# Tuning a minibinder against a Bizionia DUF3347 protein

The target is a DUF3347 domain-containing protein from the bacterium Bizionia, and the sequence used here may be just one domain of it. The binder is a helical minibinder of 89 residues.

Target sequence: MKNLKMSIAAMLLLVVSFANAQISDVKAEAVLSDYFNLKDALVGDDTKKAAQTGTKLVASLKAFDMSGYTKEQQEELADIIEDATEHAEHISESAIDHQREHFKTLSKDMTDMVAITGTKTTLYEQFCPMYDKGSAWLSTSKEIRNPYYGSRMLKCGKVQKTIQ

Starting binder: GMEELARRVGRSSSREEARRLFEEIFRELRGIGSAEDMRVRIERIIYALSRAFTEEQMESALENLESAKSPKEMILFFEVVFEVTLKAI

Predicted structure:
């Protein structure tokens, strides 16, 4: 009787833990998807689309669920998400020059997030030495399409790290 | 010529003076009709500005200049050179 009740409680805890991990993975993917749409808008010099994708990114960041991570990871993620949300909010309200200024720090936040959440697909950290003494971003492709300069210097960059 | 103006930019400690010199360089570049002629002149200007760039930035600038195919693309690229140089001053 006592051993059966303890076994049922342990199985219920395992089911809850598994469900939380799946929810957290889905939410991290949604954030990354919105980030890549924002990146592509900046690559295309599209201020309006960058503002729209910035608004979507704010929503996915606010919907981020960190319940599938350890307490230490949740503390780190909370700081990362708060900072990223602030920059995405500015992007949603700014002209393209300021959008790109915020995108630099937002890209650092996304790299820090992925270091904790992982990623289901291979990502490439890319780097251009020309913008603001050097600026990085994440991409799903090795092809260099620079979000900081767009058409003015589209090929500025190199892959500096592969994230698997 | 444009190379001497670029060398003066490299010696300048004033962003205002550097901006005026760049405006003269832009004016002369826009007068060049041939993409090949414009590319050669911009390459010489980049080397004359080399004090403003790290080695990595020089490599990137020359690679991107090579990929620009039209005078319009080269002018857009040269606007980046101008911005980076001004921030280095």
């Amino acid at each position: 009787m006592k051993n059966l009740k303890m076994s049922i409680a342990a199985m219920l805890l395992l089911v809850v833990s598994f469900a939380n991990a799946q929810i957290s993975d889905v939410k991290a993917e949604a954030v990354l998807s919105d980030y890549f749409n924002l990146k592509d808008a900046l690559v295309g010099d599209d201020t309006k689309k960058a503002a729209q994708t910035g608004t979507k990114l704010v929503a996915s960041l606010k919907a981020f669920d960190m319940s599938g991570y350890t307490k230490e990871q949740q503390e780190e993620l909370a700081d990362i998400i708060e900072d990223a949300t602030e920059h995405a909010e500015h992007i949603s309200e700014s002209a393209i020059d300021h959008q790109r200024e915020h995108f630099k720090t937002l890209s650092k936040d996304m790299t820090d997030m992925v270091a904790i959440t992982g990623t289901k697909t291979t990502l490439y950290e890319q780097f251009c030495p020309m913008y603001d003494k050097g600026s990085a971003w994440l991409s799903t492709s090795k092809e260099i399409r620079n979000p900081y300069y767009g058409s003015r210097m589209l090929k500025c960059g190199k892959v500096q790290k592969t994230i698997q | 010529g444009m190379e001497e103006l670029a060398r003066r930019v490299g010696r300048s400690s004033s962003r205002e003076e550097a901006r005026r010199l760049f405006e003269e360089i832009f004016r002369e570049l826009r007068g060049i009709g041939s993409a090949e002629d414009m590319r050669v002149r911009i390459e010489r200007i980049i080397y004359a500005l080399s004090r403003a760039f790290t080695e990595e930035q020089m490599e990137s600038a020359l690679e991107n200049l090579e990929s620009a195919k039209s005078p319009k693309e080269m002018i857009l690229f040269f606007e980046v050179v101008f911005e980076v140089t001004l921030k280095a001053i």

The site on the target is mostly loop. One stretch presents P129 and M130, another presents Y149, R152, M153, K155, C156 and G157, and strands contribute F127 and K158. This mix of nonpolar side chains and positive charges faces helices 4 and 5 of the binder. Throughout, any residue numbered above 89 belongs to the target.

The structures and binding verdicts here are all computed, not measured. Each mutant makes its swaps in the best design so far, called the template, and is compared with it.

## Mutant 1: A35V+Q57E

The binder's A35, on helix 3, has no lasting contact with the target. Q57, on helix 4, rests against the target's P129 and M130 and hydrogen bonds to the P129 backbone.

Of the two, the template and the A35V+Q57E mutant, the better predicted binder is the template. V35 stays out of the interface, while E57 keeps M130 but loses P129, hydrogen bond included. A glutamine amide can donate a hydrogen bond to a backbone carbonyl and a charged glutamate cannot. That is the likely cost, although A35V may contribute.

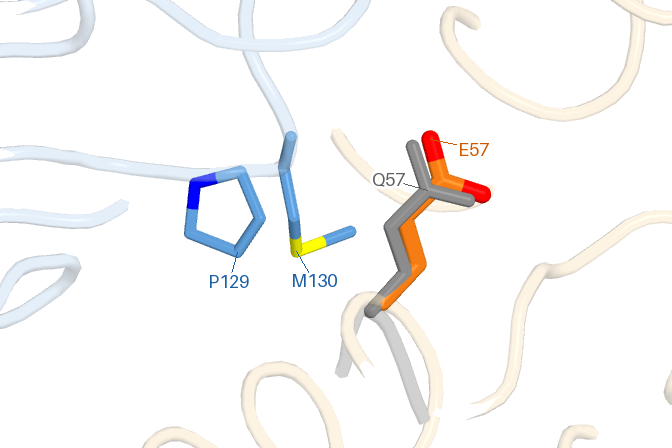
Q57E beside the target's P129 and M130, with the old side chain in gray, the new one in orange and target residues in blue. Each close-up shows one of several predicted models, with close polar atoms joined by dashes; only those that persist from model to model count as bonds in the text.

## Mutant 2: L76M

L76, on the binder's helix 5, lies against the target's R152.

Predicted engagement of the target by the L76M mutant is essentially unchanged, so leucine stays. M76 still meets R152 and also reaches S151. Both side chains are nonpolar and similar in size, and either seems able to cover this part of the arginine.

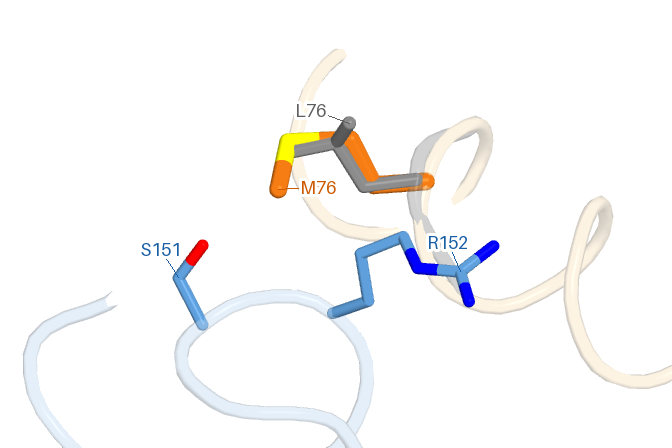
L76M with the target's S151 and R152.

## Mutant 3: E56H

E56, on the binder's helix 4, leans on the target's P129.

With E56H in place, predicted binding falls. H56 still touches P129, but farther along the helix the binder's N64 loses contact with K155. The swap removes a negative charge near a positive site and introduces a rigid ring, and this mutant alone cannot tell those effects apart.

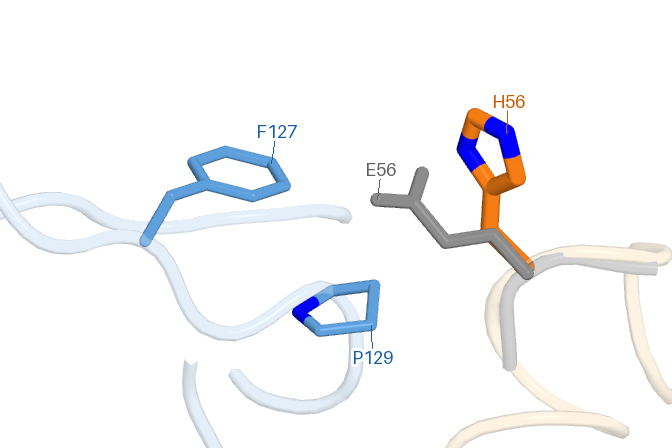
E56H near the target's F127 and P129.

## Mutant 4: E56Q

The same glutamate beside the target's P129 now becomes glutamine.

Applied to this binder, E56Q is predicted to be neutral for binding, and the template keeps E56. Q56 preserves the P129 contact. Glutamine has nearly the shape of glutamate without the charge, which suggests that the charge is dispensable in this template and that histidine's problem is more one of shape.

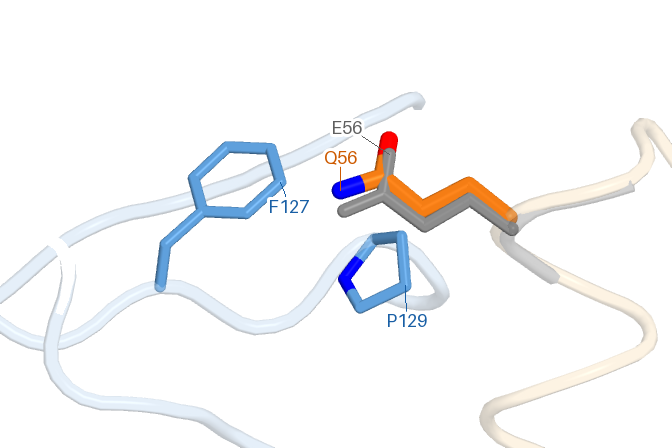
E56Q near the target's F127 and P129.

## Mutant 5: S60V+V80Q

The binder's S60, on helix 4, touches the target's P129 and M130. V80, on helix 5, nestles among Y149, R152 and M153.

S60V+V80Q is predicted to be strongly unfavorable for binding. The mutant cannot be placed reliably on the target, so there are no new contacts to read. Glutamine may be too polar for valine's niche at 80, and valine, which branches close to the backbone, may fit poorly at 60. Either swap or both could be responsible.

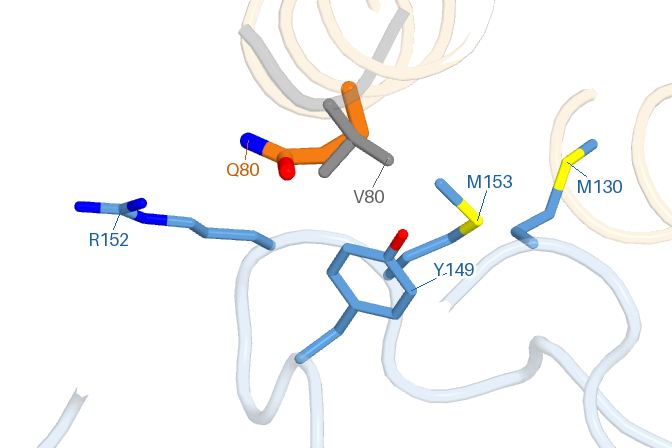
V80Q with the target's M130, Y149, R152 and M153.

## Mutant 6: S60I+E83Y

S60, the neighbor of the target's P129 and M130, changes along with E83, a helix 5 residue that forms a salt bridge with R152.

The S60I+E83Y mutant is one to drop, as it is predicted to bind far worse. Again, no trustworthy arrangement of the complex emerges. Tyrosine cannot supply the salt bridge, and isoleucine shares valine's branch at the beta carbon. That shape at position 60 is a common suspect in this mutant and the previous one, though neither isolates it.

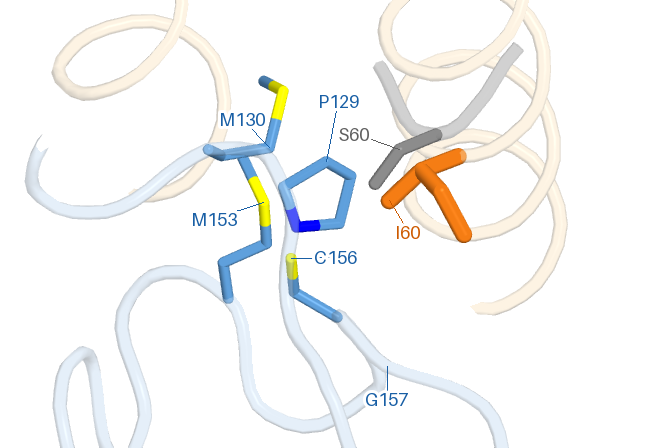
S60I with the target's P129, M130, M153, C156 and G157.

## Mutant 7: S67D+P71L

The binder's S67, on helix 4, only grazes the target's K155. P71, on helix 5, has no consistent target contact.

Of the two, the template and the S67D+P71L mutant, the better predicted binder is the mutant, which becomes the new template. The contacts do little to explain why: D67 still only grazes K155, L71 finds no partner, and the binder's N64 loses its contact with K155. Aspartate might attract the lysine from a distance, or leucine might suit helix 5 better than proline, but neither swap can be credited alone.

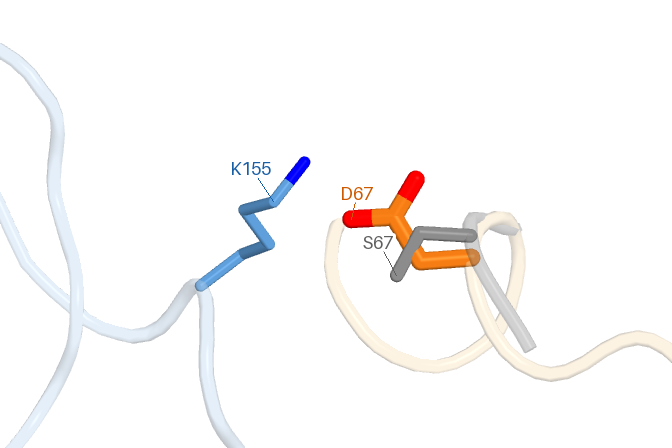
S67D near the target's K155.

## Mutant 8: V80E

The binder's V80, set among the target's Y149, R152 and M153, now changes by itself.

Predicted engagement of the target by the V80E mutant wanes sharply. E80 keeps the same neighbors and even forms a salt bridge with R152. The binder's E79 also pairs with that arginine, while E83 lets go of it. The likely trouble is the cost of stripping water from a carboxylate to seat it against tyrosine and methionine, which the new salt bridges apparently cannot repay.

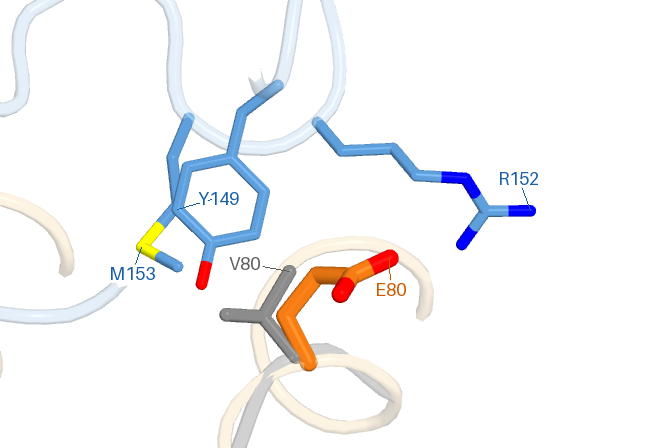
V80E among the target's Y149, R152 and M153.

## Mutant 9: E56I+E83W

In the current template, E56 touches the target's P129 and also forms a salt bridge with K158. The binder's E83 pairs with R152.

With E56I+E83W in place, modelled binding falls. I56 retains P129 but cannot pair with the lysine, and W83 finds no stable contact. Giving up both charge pairs without gaining nonpolar contacts is a plausible cause, though each swap's share is unknown.

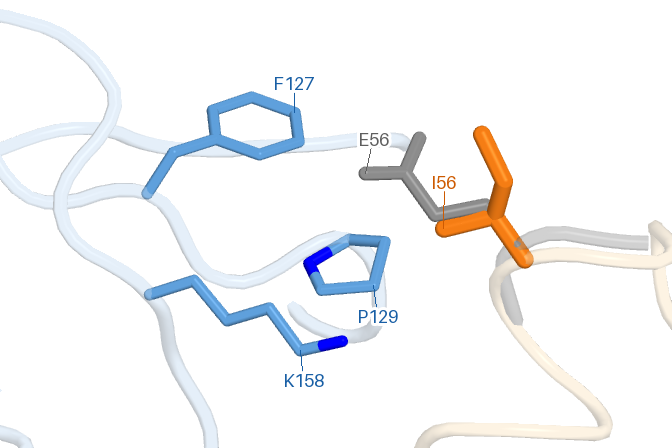
E56I with the target's F127, P129 and K158.

## Mutant 10: Y47F

Y47 sits on the binder's helix 3 and makes no sustained contact with the target.

Applied to this binder, Y47F is predicted to be neutral, and tyrosine stays. F47 does not engage the target either, so removing the hydroxyl probably changes little that matters to the interface.

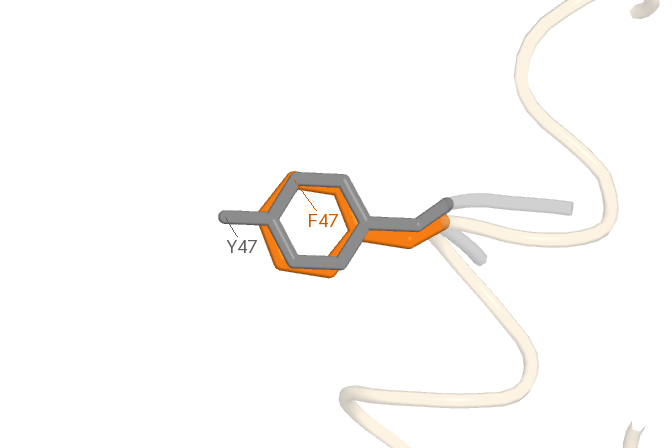
Y47F, with no target residue close enough to be drawn.

## Mutant 11: S60Y+N64Q

Both swaps fall on the binder's helix 4. S60 touches the target's P129 and M130, while N64 lies against M153 and C156 and hydrogen bonds to the C156 backbone.

S60Y+N64Q is computed to be highly unfavorable for binding. Y60 keeps P129 but trades M130 for G157 and K158. Q64 adds contact with K155 and moves its hydrogen bond to that residue's backbone. The stiff ring may be hard to accommodate, or the longer amide may sit awkwardly, but the contacts alone do not explain so large a loss.

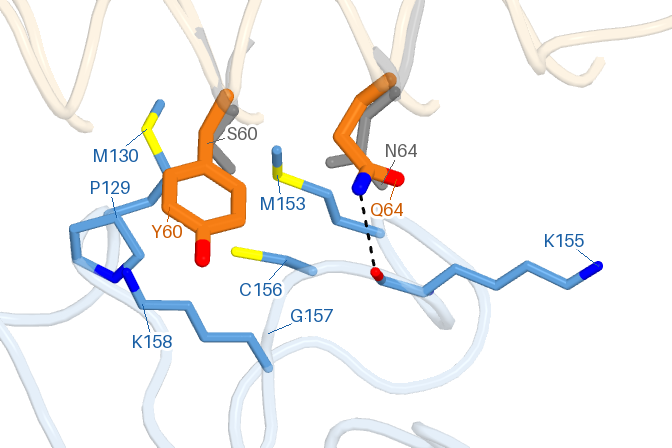
S60Y+N64Q with the target's P129, M130, M153 and K155 through K158.

## Mutant 12: A61V+E83I

The binder's A61, on helix 4, just brushes the target's M130 and M153. E83 holds its salt bridge with R152.

The A61V+E83I mutant shows no real gain or loss in predicted binding, so the template stands. V61 settles against M130, as does the binder's F53, while I83 hardly reaches R152. Better packing around M130 may offset the lost salt bridge, or that bridge may simply be worth little.

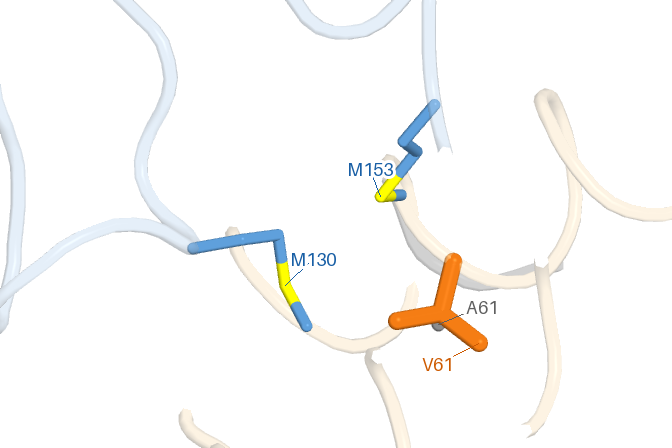
A61V beside the target's M130 and M153.

## Mutant 13: V80I

The binder's V80, surrounded by the target's Y149, R152 and M153, grows by one carbon.

Of the two, the template and the V80I mutant, neither is the better predicted binder, and valine stays. I80 meets the same residues, and the binder's A61 now rests on M130. Set beside V80E, this suggests that the position tolerates a little extra bulk provided it remains nonpolar.

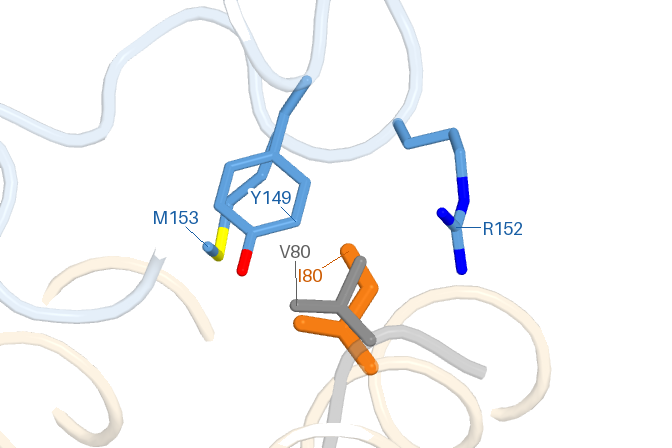
V80I among the target's Y149, R152 and M153.

## Mutant 14: S60M

The binder's S60, next to the target's P129 and M130, is now swapped on its own.

Predicted engagement of the target by the S60M mutant intensifies, making it the new template. M60 keeps P129, leaves M130 and extends to C156, G157 and K158. Nearby, the binder's N64 shifts its packing from C156 to K155 and gains a hydrogen bond to the K155 backbone.

Methionine is long, unbranched and flexible, which probably lets it mold to the surface between the two target loops. Reach alone may not suffice, since tyrosine also gets to G157 and K158. Valine, isoleucine and tyrosine are all less adaptable, though each comes with a second swap that clouds the comparison.

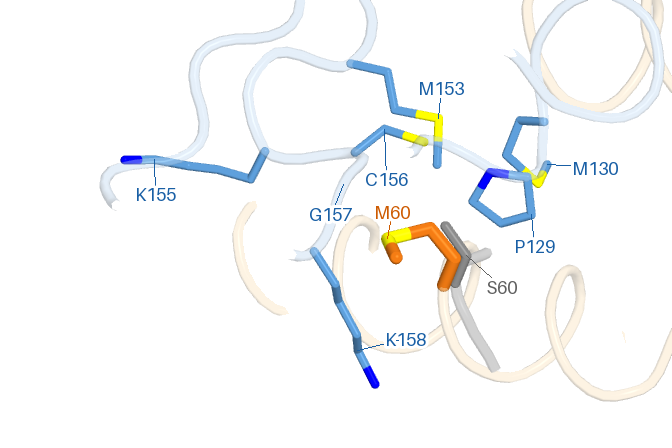
S60M with the target's P129, M130, M153 and K155 through K158.

## Mutant 15: R15K+A68L

R15 is on the binder's helix 2, and A68 is in the loop between helices 4 and 5. Neither is in regular contact with the target.

With R15K+A68L in place, predicted binding rises, and both swaps are kept. K15 and L68 also stay out of the interface, so the contacts offer no explanation. An indirect effect on the binder's fold is possible, from either swap or both.

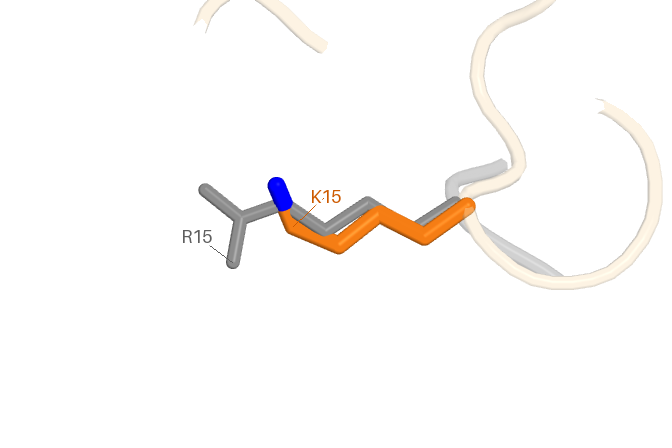
R15K, with no target residue near enough to be shown.

## The final design

The best design overall carries R15K+S60M+S67D+A68L+P71L. It is predicted to bind far better than the starting binder, and its interface is modelled with confidence.

Final binder: GMEELARRVGRSSSKEEARRLFEEIFRELRGIGSAEDMRVRIERIIYALSRAFTEEQMEMALENLEDLKSLKEMILFFEVVFEVTLKAI

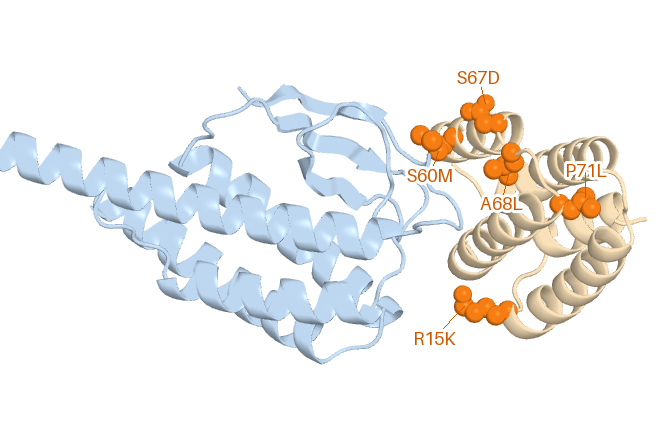
The whole final complex, with the target in pale blue, the binder in pale orange and side chains that differ from the start as orange spheres.

## What this target wants

On the binder's helix 4, the predictions favor a flexible, nonpolar methionine at 60 that spans the target's P129, C156 and G157. Amides flank it and hydrogen bond to the target backbone, Q57 at P129 and N64 at K155 and C156. Mutants with glutamate at 57, glutamine at 64, or a beta-branched or aromatic residue at 60 all fare worse, though always as part of a pair of swaps.

On helix 5, they favor a compact nonpolar residue at 80, valine or isoleucine, against the target's Y149, R152 and M153. Glutamate there is the clearest thing to avoid. Around it, the binder's leucine or methionine at 76 covers R152, while F77 and V84, neither of them varied, cover M153 and M130 respectively.

Acidic residues complete the modelled interface, with the binder's E56 pairing with K158, and E79 and E83 with R152. Single charges look negotiable, but histidine at 56 is disfavored, as is the bulky nonpolar pair E56I+E83W. The predictions also favor S67D+P71L and R15K+A68L, so positions with little or no target contact deserve attention alongside the nonpolar patch and backbone hydrogen bonds that appear to carry the interface.